Mutating a nanobody against a bacterial cupin

The target was a cupin from Alphaproteobacteria, or possibly a single domain of it, and the binder was a nanobody of 115 residues. All structures and effects on binding described here came from computation, not from experiments at the bench. Residues are numbered sequentially along each chain, without an antibody numbering scheme.

Target sequence: MKFKITRAKENKFESGLRGFFSYKNLGIEEATSGDFGANVIKAIEGKHANGEWHYHKLKFQMVFILKGSVEFEYKGEGTFTLNEGDVVYQPPEIHHREIKHSDDLELIEITSPAEFETISLSKNN

Starting nanobody: QVQLVESGGALVQPGGSLRLSCAASGFIFEEVGMRWYRQAPGKEREWVAGMRSSGSSKSYEDSVKGRFTISRDDARNTVYLQMNSLKPEDTAVYYCNVRLYDSYWGQGTQVTVSS

In silico complex, binder last:
């Protein structure tokens, strides 16, 4: 693991799908050799997530809302709107889905490991 | 539909070289960074190298720095890992990876470094 400063002026959002979100890599994957990841995630105006139930194979996940809002549903906990300044800790493999988000949504996601598998639950089995 | 397909894994002797390829489809390849990970038997998957979108910075795990080179060909939607001076400790399944909405992985290609 190495000391690293990621400068905002030298960093850019990346968007490789037709367009629900763009991602800004904060350099934590490199600094920690993949042990931790951090991304700023920004909504693309007028686009919607597909709303599927899913879970992540990871050890730690935190989401901090920087701007706008998002509504998540968590199995066993309920449905919650998260607003600017709110933080959610998502336990390993908690089943959840996005209900909706504002056009201006921006959040930071912190994970361990940096990249991980996501399992879709689109059918009840 | 996002697909990543790794190829080029082989059995090589210590000190040898290999070039891995990952063919990508289902996303706008030139707008995103690509990564290589590897997993040795009985170990967790570990980050090896990363490359931001075209013309952007490259980064490497310390144990491969100076020996491995990540590159990309946006016209062919392909990311490469040139592996030189291979060591037995480089033996693993190598995966390419992209972060879009979620993290996506290929099926992997086996690299074995053995005398």
């Amino acid at each position: 693991m190495k000391f690293k400063i990621t400068r905002a002026k030298e960093n850019k959002f990346e968007s490789g799908l037709r367009g629900f979100f763009s991602y800004k890599n904060l350099g934590i994957e490199e600094a920690t050799s993949g042990d931790f990841g951090a991304n700023v995630i920004k909504a693309i105006e007028g686009k919607h997530a597909n709303g599927e139930w899913h879970y992540h194979k990871l050890k730690f996940q935190m989401v901090f809302i920087l701007k706008g809002s998002v509504e998540f549903e968590y199995k066993g906990e309920g449905t919650f709107t998260l607003n600017e300044g709110d933080v959610v800790y998502q336990p390993p493999e908690i089943h959840h889905r996005e209900i909706k988000h504002s056009d201006d949504l921006e959040l930071i996601e912190i994970t361990s490991p940096a990249e991980f598998e996501t399992i879709s639950l689109s059918k009840n089995n | 539909q996002v697909q990543l397909v790794e190829s080029g894994g082989a059995l090589v002797q210590p000190g040898g070289s290999l070039r891995l390829s990952c063919a990508a489809s289902g996303f706008i390849f030139e707008e995103v960074g690509m990564r290589w990970y590897r997993q040795a038997p009985g170990k967790e998957r570990e980050w090896v190298a990363g490359m931001r979108s075209s013309g952007s910075s490259k980064s490497y795990e310390d144990s491969v720095k100076g020996r491995f080179t990540i590159s990309r060909d946006d016209a062919r939607n392909t990311v490469y890992l040139q592996m030189n001076s291979l060591k037995p400790e480089d033996t693993a399944v190598y995966y390419c990876n992209v972060r879009l909405y979620d993290s996506y992985w290929g099926q992997g290609t086996q690299v074995t470094v053995s005398s």

The starting design met the cupin with all three CDR loops and part of its framework. CDR1 lay along the target loop from Glu14 to Gly16, and CDR2 reached the target's Asn11, Glu14, Asn25 and Glu30. CDR3 ran across the target's Leu17, Phe21 and Tyr23 toward Glu115 and Thr118. The nanobody's Arg35 and Arg99 formed salt bridges with an acidic patch made of the cupin's Glu29, Glu109 and Glu115, while its framework residues Tyr37, Trp47 and Trp105 rested on and around that patch. Each variant below was built on the best design so far, called the incumbent, and compared with it.

1. L100M changed a CDR3 leucine that lay against the target's Gly16 and Leu17 and shared a backbone hydrogen bond with its Tyr23. The mutation was predicted to impair binding severely, and the starting design was retained. The variant could not be placed reliably on the cupin, so its contacts were unknown. Methionine is also hydrophobic, but it is unbranched and more flexible, which suggested that the shape of leucine mattered here.

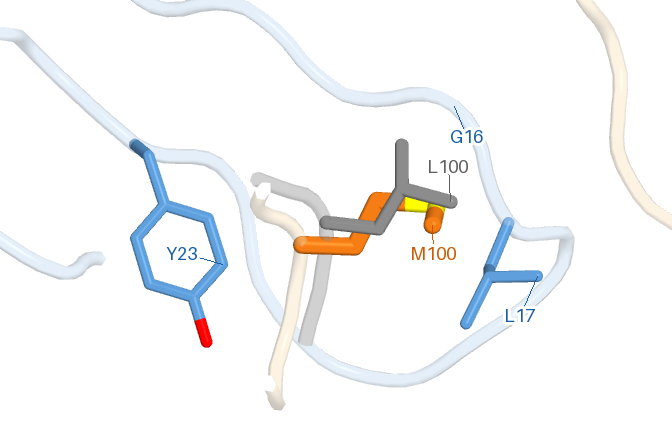
L100M is shown beside the target's Gly16, Leu17 and Tyr23, with the old side chain gray, the new one orange and target residues blue. Each close-up shows one of several predicted models, with close polar atoms joined by dashes; the text goes by what most predictions agree on, which may be fewer bonds.

2. D102Q replaced a CDR3 aspartate that touched the target's Thr118. The variant ranked about level with the incumbent and was not adopted. Gln102 touched the same threonine, and elsewhere the nanobody's Ile28 picked up a contact with the target's Arg18. Position 102 apparently needed no negative charge and had room for a slightly longer polar side chain.

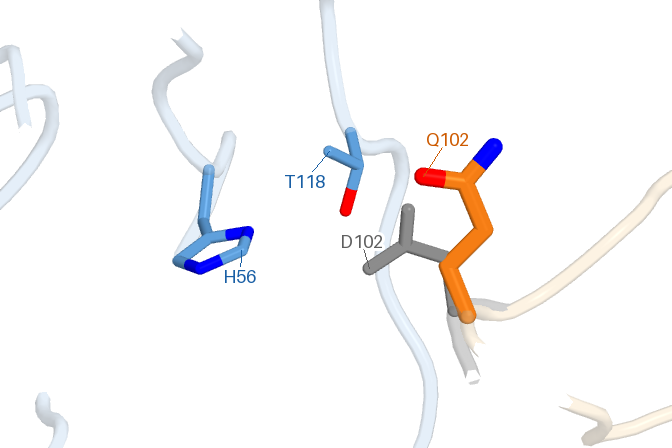
D102Q is shown with the target's His56 and Thr118.

3. R99L/L100V altered two neighbors in CDR3. Arg99 had rested on the target's Tyr23 and Glu115 and formed salt bridges with Glu109 and Glu115, while Leu100 had contacted the target's Gly16, Leu17 and Tyr23. This variant was expected to be a far weaker binder, and the incumbent stayed. No dependable complex emerged. Leucine cannot form salt bridges and valine has less reach than leucine, so either mutation, or both, could have been responsible.

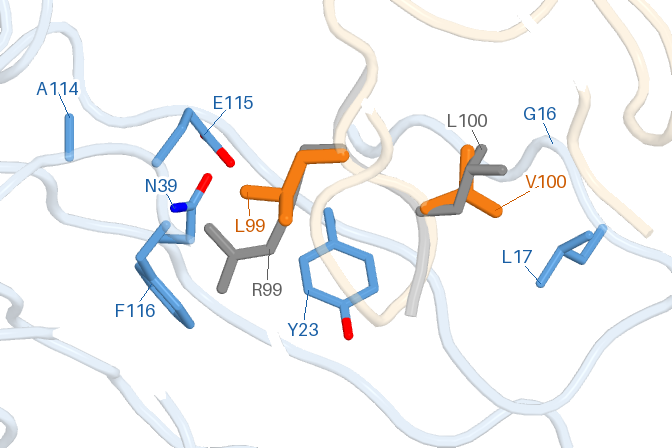
R99L/L100V is overlaid on the earlier design's pose, near the target's Gly16, Leu17, Tyr23 and Glu115.

4. F27T exchanged a CDR1 phenylalanine, which leaned on the target's Gly16, for a small polar residue. It ranked far worse and was discarded. Its position on the target was too uncertain for contacts to be read. One lost contact hardly explained so large an effect, but an aromatic ring at this position often supports the fold of CDR1, and threonine may have left the loop poorly shaped.

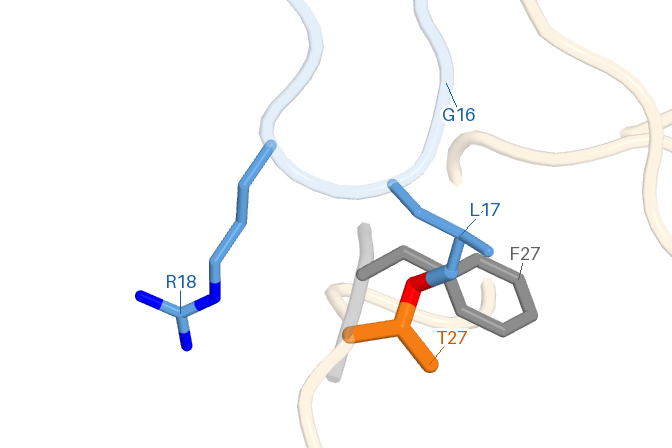
F27T is shown next to the target's Gly16, Leu17 and Arg18.

5. I28F/R35S changed both ends of CDR1. Ile28 had lain against the target's Gly16, their backbones joined by a hydrogen bond, and Arg35 had formed salt bridges with the target's Glu29 and Glu115. Binding was predicted to be greatly impaired, so neither mutation was kept. The variant found no convincing placement. A phenyl ring might have crowded the close backbone pairing, and serine removed a charge from the acidic patch, but the two effects could not be separated.

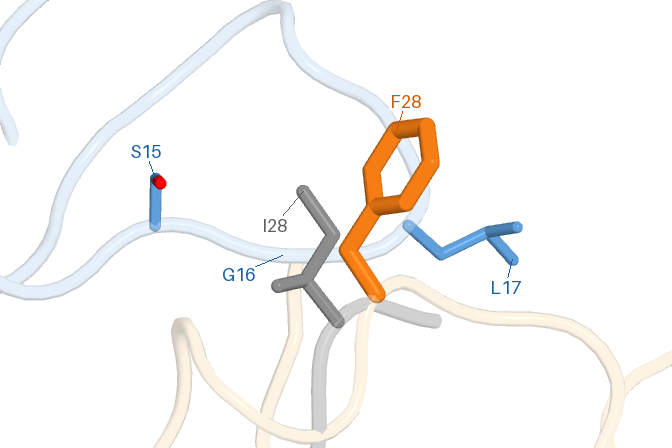
The I28F mutation is shown with the target's Ser15, Gly16 and Leu17.

6. V32Q put a longer, polar side chain in place of a CDR1 valine that sat against the target's Glu14 and Ser15. The variant was expected to be a weaker binder than the incumbent and was dropped. Gln32 formed a hydrogen bond to the backbone of the target's Ser15, and the nanobody's Glu31 gained one to the same serine, but the valine's packing disappeared. Hydrogen bonds must compete with water, and these probably did not repay the loss of a compact nonpolar fit.

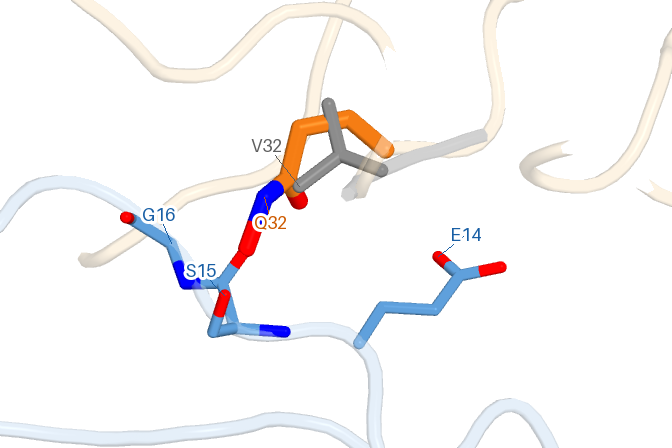
V32Q is shown along the target's Glu14, Ser15 and Gly16.

7. E31G/S59W paired a CDR1 mutation with one in CDR2. Glu31 had only grazed the target's Glu14 and Ser15, and Ser59 had rested on the target's Glu30. The pair ranked far below the incumbent, which remained in place. The modelled complex was unreliable. Glycine could have loosened CDR1, or tryptophan could have been too bulky for the space that serine had filled, and neither was tested alone.

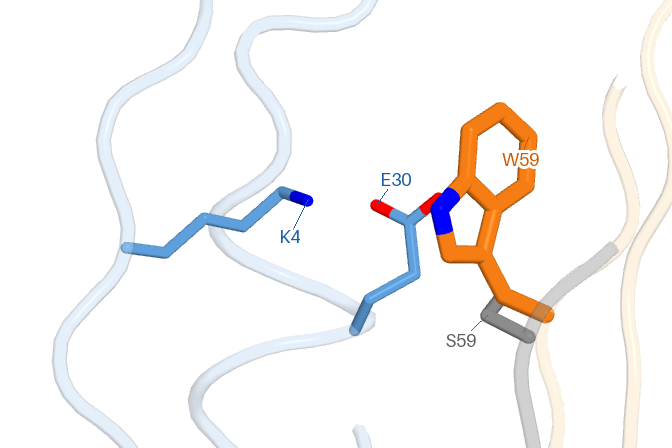
The S59W mutation is shown near the target's Lys4 and Glu30.

8. R99Q replaced the CDR3 arginine that lay on the target's Tyr23 and bridged its Glu109 and Glu115. This single mutation was predicted to impair binding drastically and was rejected. No trustworthy binding mode was obtained. Glutamine can still donate hydrogen bonds, but it is shorter and neutral, so the site seemed to need the charge and reach of arginine rather than polarity alone.

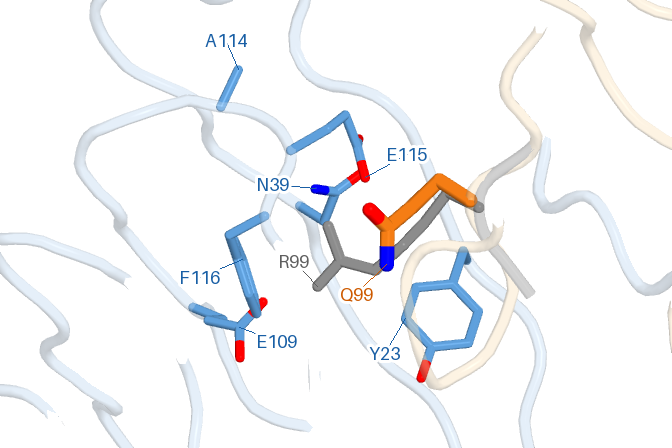
R99Q is overlaid on the earlier design's pose, among the target's Tyr23, Glu109 and Glu115.

9. Y101D/D102Q changed two adjacent CDR3 residues. Tyr101 had lain against the target's Phe21 and shared a backbone hydrogen bond with its Tyr23, while Asp102 had touched the target's Thr118. The variant was predicted to improve binding and became the incumbent. Asp101 kept the bond to Tyr23 but contacted the target's Leu17 instead of Phe21, and Gln102 stayed on Thr118. Two backbone hydrogen bonds were lost, from the nanobody's Ser53 to the target's Glu14 and from its Leu100 to Tyr23. Because D102Q alone had made little difference, the gain probably came from Y101D, alone or in cooperation with it. The contacts did not show why.

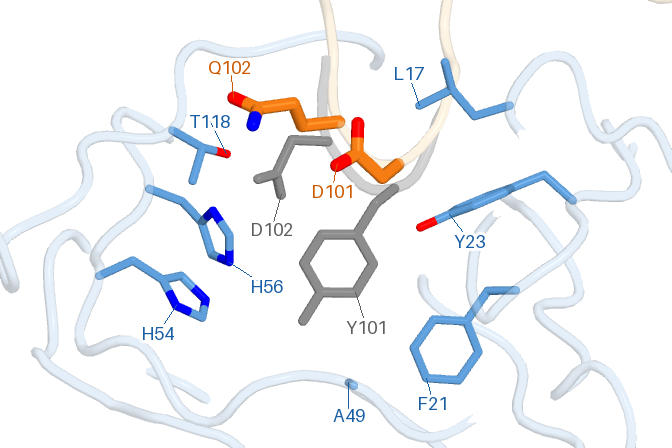
Y101D/D102Q is shown with the target's Leu17, Phe21, Tyr23 and Thr118.

10. R35T, built on this new incumbent, replaced the arginine that packed against the target's Glu29 and Glu115 and formed salt bridges with both. A much weaker binder was expected from this variant, and it was set aside. Thr35 merely brushed Glu29, and both salt bridges were gone. A short, neutral side chain presumably left the two carboxylates facing the nanobody with too little positive charge to balance them.

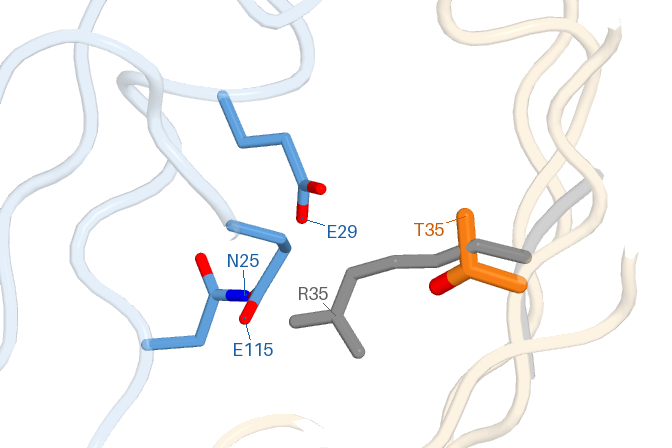
R35T is shown facing the target's Asn25, Glu29 and Glu115.

11. R99S put serine in place of the arginine that contacted the target's Tyr23, Glu109 and Glu115. It ranked much worse, leaving the incumbent unchanged. Ser99 made a hydrogen bond to Glu115 but lost the salt bridges and the packing on Tyr23. As with glutamine, a neutral hydrogen-bond donor appeared to be a poor substitute for a long cation that could engage both glutamates.

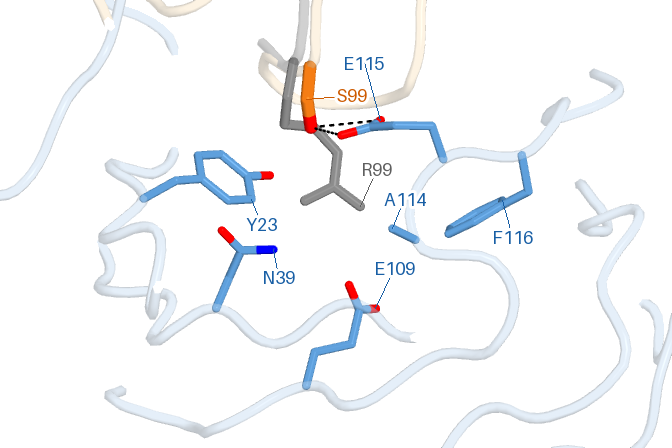
R99S is shown with the target's Tyr23, Glu109 and Glu115.

12. G33K added a long, positive side chain to a CDR1 glycine whose backbone was hydrogen-bonded to the target's Glu14. The mutation was predicted to impair binding and was not carried forward. Lys33 kept that bond and formed salt bridges with the target's Glu29 and Glu30, while the nanobody's Arg52 gained one with Glu14. These attractive-looking contacts did not explain the outcome. Possibly they were outweighed by the cost of fitting a lysine here and stripping water from its charge.

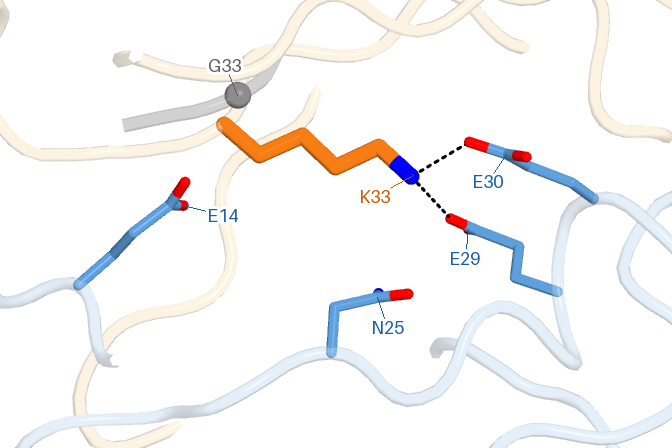
G33K is shown among the target's Glu14, Asn25, Glu29 and Glu30.

13. G33S gave the same glycine, with its backbone bond to the target's Glu14, a short hydroxyl side chain. The variant ranked better and took over as the incumbent. The nanobody's Ser33 preserved the backbone bond and added a side-chain hydrogen bond to that glutamate. Serine was probably small enough to reinforce the existing contact without the costs that lysine had brought.

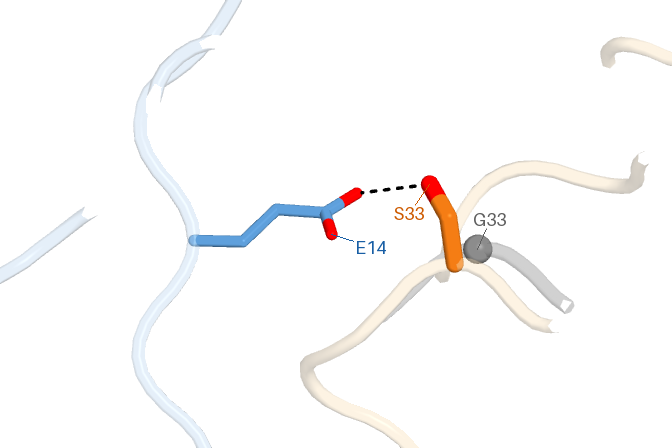
G33S is shown beside the target's Glu14.

14. R35G/R52K replaced two arginines. In the incumbent, Arg35 bridged the target's Glu29 and Glu115, and Arg52 in CDR2 donated a hydrogen bond to the backbone of the target's Glu10. The variant was expected to be a far weaker binder, so both arginines stayed. Its placement on the cupin could not be trusted. Given the result with threonine, losing the charge at position 35 was a plausible cause, although the effect of lysine at position 52 remained unknown.

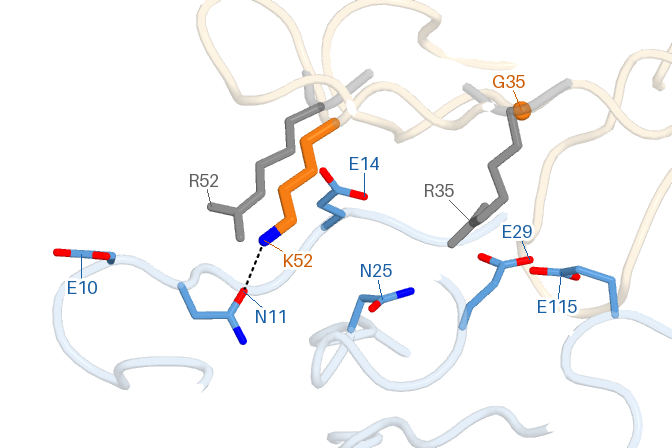
R35G/R52K is shown with the target's Glu10, Asn11, Glu29 and Glu115.

15. N97Q added one methylene group to a CDR3 asparagine that rested against the target's Glu115. It ranked worse than the incumbent and was not kept. Gln97 still packed on Glu115 and now formed a hydrogen bond with it, but the nanobody's Arg35 lost its salt bridge to that residue. The longer amide seemed to compete for the carboxylate, trading a charged interaction for a neutral one.

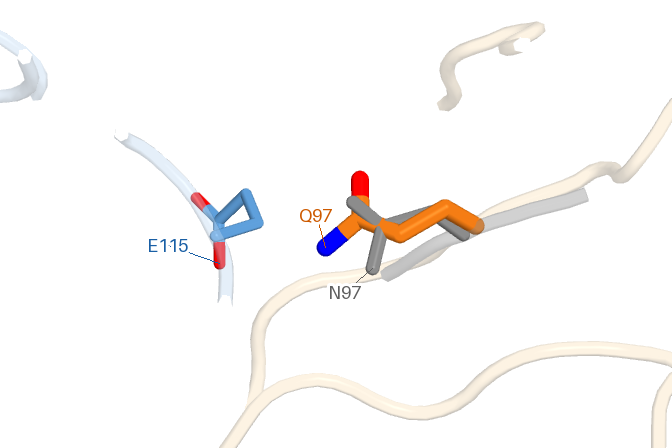
N97Q is shown next to the target's Glu115.

16. D101I exchanged the CDR3 aspartate, which touched the target's Leu17 and shared a backbone hydrogen bond with its Tyr23, for a branched hydrophobic residue. The change was predicted to impair binding, and Asp101 was retained. Ile101 kept both contacts and also reached the target's Phe20. Elsewhere, the nanobody's Arg52 gained a salt bridge and its Ser59 a hydrogen bond with the target's Glu30, and its Leu100 regained the backbone bond to Tyr23. These gains left the result unexplained. With both tyrosine and isoleucine faring less well, the position appeared to prefer a small polar or acidic residue despite its hydrophobic neighbors.

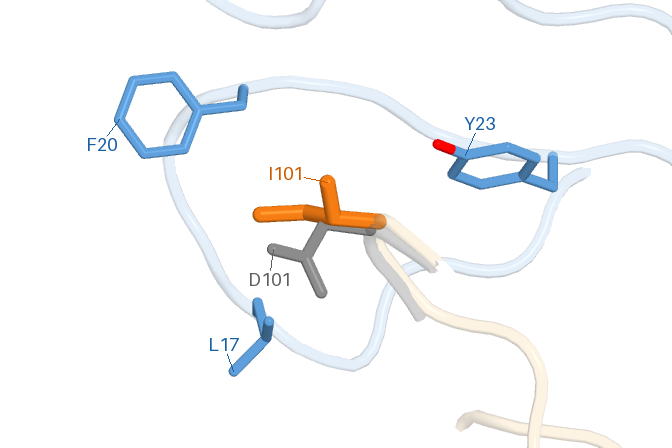
D101I is shown with the target's Leu17, Phe20 and Tyr23.

17. R35K substituted lysine for the arginine that packed on the target's Glu29 and Glu115 and formed salt bridges with them. This variant was expected to be a stronger binder, and it became the incumbent. Lys35 kept both salt bridges and the packing on Glu29, but no longer packed on Glu115. Unlike threonine, serine or glycine, lysine preserved the positive charge, and its smaller tip may have fitted between the glutamates more comfortably than the broad guanidinium group.

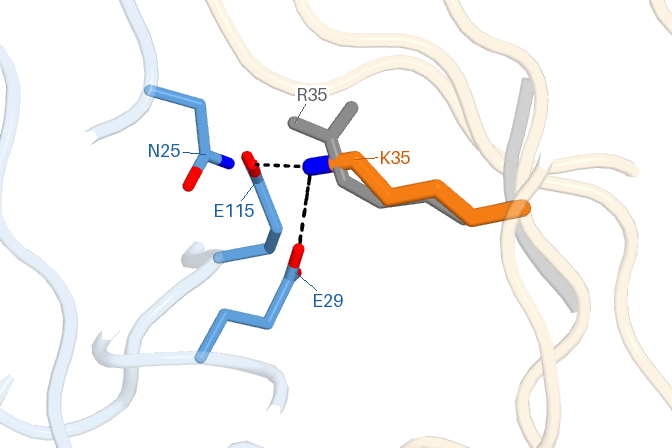
R35K is shown facing the target's Asn25, Glu29 and Glu115.

18. S59N/R99Y changed one residue in CDR2 and one in CDR3. Ser59 had touched the target's Glu30. Arg99 had lain on the target's Tyr23 and Glu115, bridged Glu109 and Glu115, and donated a hydrogen bond to the backbone of Ala114. The variant ranked far worse, and the incumbent held. Asn59 added a hydrogen bond to Glu30, and Tyr99 still packed on Tyr23 and Glu115, but the salt bridges and the bond to Ala114 vanished, as did the backbone bond between the nanobody's Asp101 and Tyr23. Earlier single mutations pointed to the loss of Arg99 as the likely cause, though S59N was never tested alone.

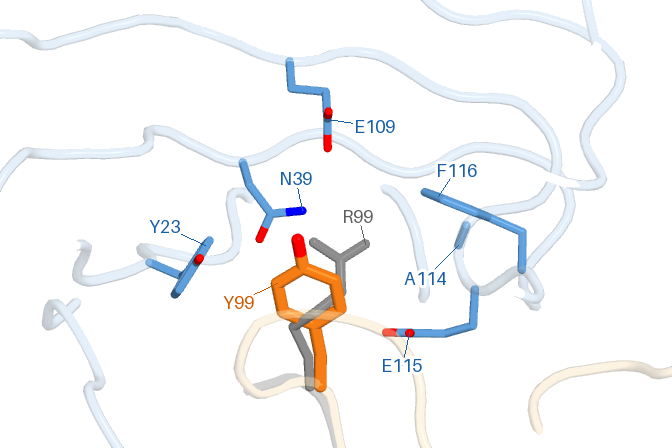
The R99Y mutation is shown with the target's Tyr23, Glu109, Ala114 and Glu115.

The best design overall was variant 17, which carried G33S/R35K/Y101D/D102Q. It ranked far better than the starting nanobody, and its interface was predicted with confidence.

Final nanobody: QVQLVESGGALVQPGGSLRLSCAASGFIFEEVSMKWYRQAPGKEREWVAGMRSSGSSKSYEDSVKGRFTISRDDARNTVYLQMNSLKPEDTAVYYCNVRLDQSYWGQGTQVTVSS

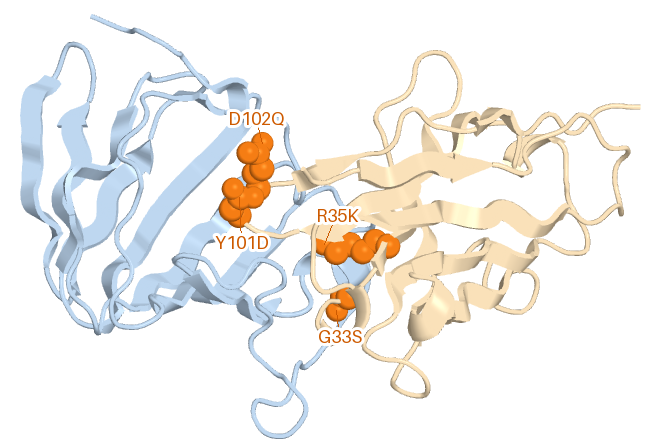
The whole final complex is shown with the target pale blue, the nanobody pale orange and the side chains that differ from the start as orange spheres.

Above all, the predictions favored a binder that met the cupin's acidic patch with two well-placed positive charges. One was arginine at nanobody position 99, reaching the target's Glu109 and Glu115 while lying on Tyr23. The other was at position 35, between the target's Glu29 and Glu115, where lysine ranked above arginine. Every variant with a neutral residue at either position ranked far worse. Next to these charges, the nanobody's Asn97 was preferred to a longer amide. Its Tyr37, Trp47, Ser103 and Trp105 also contacted this region but were never varied.

Along the target loop from Glu14 to Leu17, the predictions favored keeping the nanobody's hydrophobic Phe27, Val32 and Leu100, with a small hydrogen-bonding serine at position 33. Ile28 paired with the target's backbone there, but was only mutated together with another residue. Aspartate was the best residue tried at position 101, and position 102 accepted either aspartate or glutamine. The changes to avoid were neutralizing the two key charges, reshaping those hydrophobic side chains, and introducing larger or more hydrophobic residues merely to add contacts, since new hydrogen bonds and salt bridges repeatedly appeared in variants predicted to bind more weakly.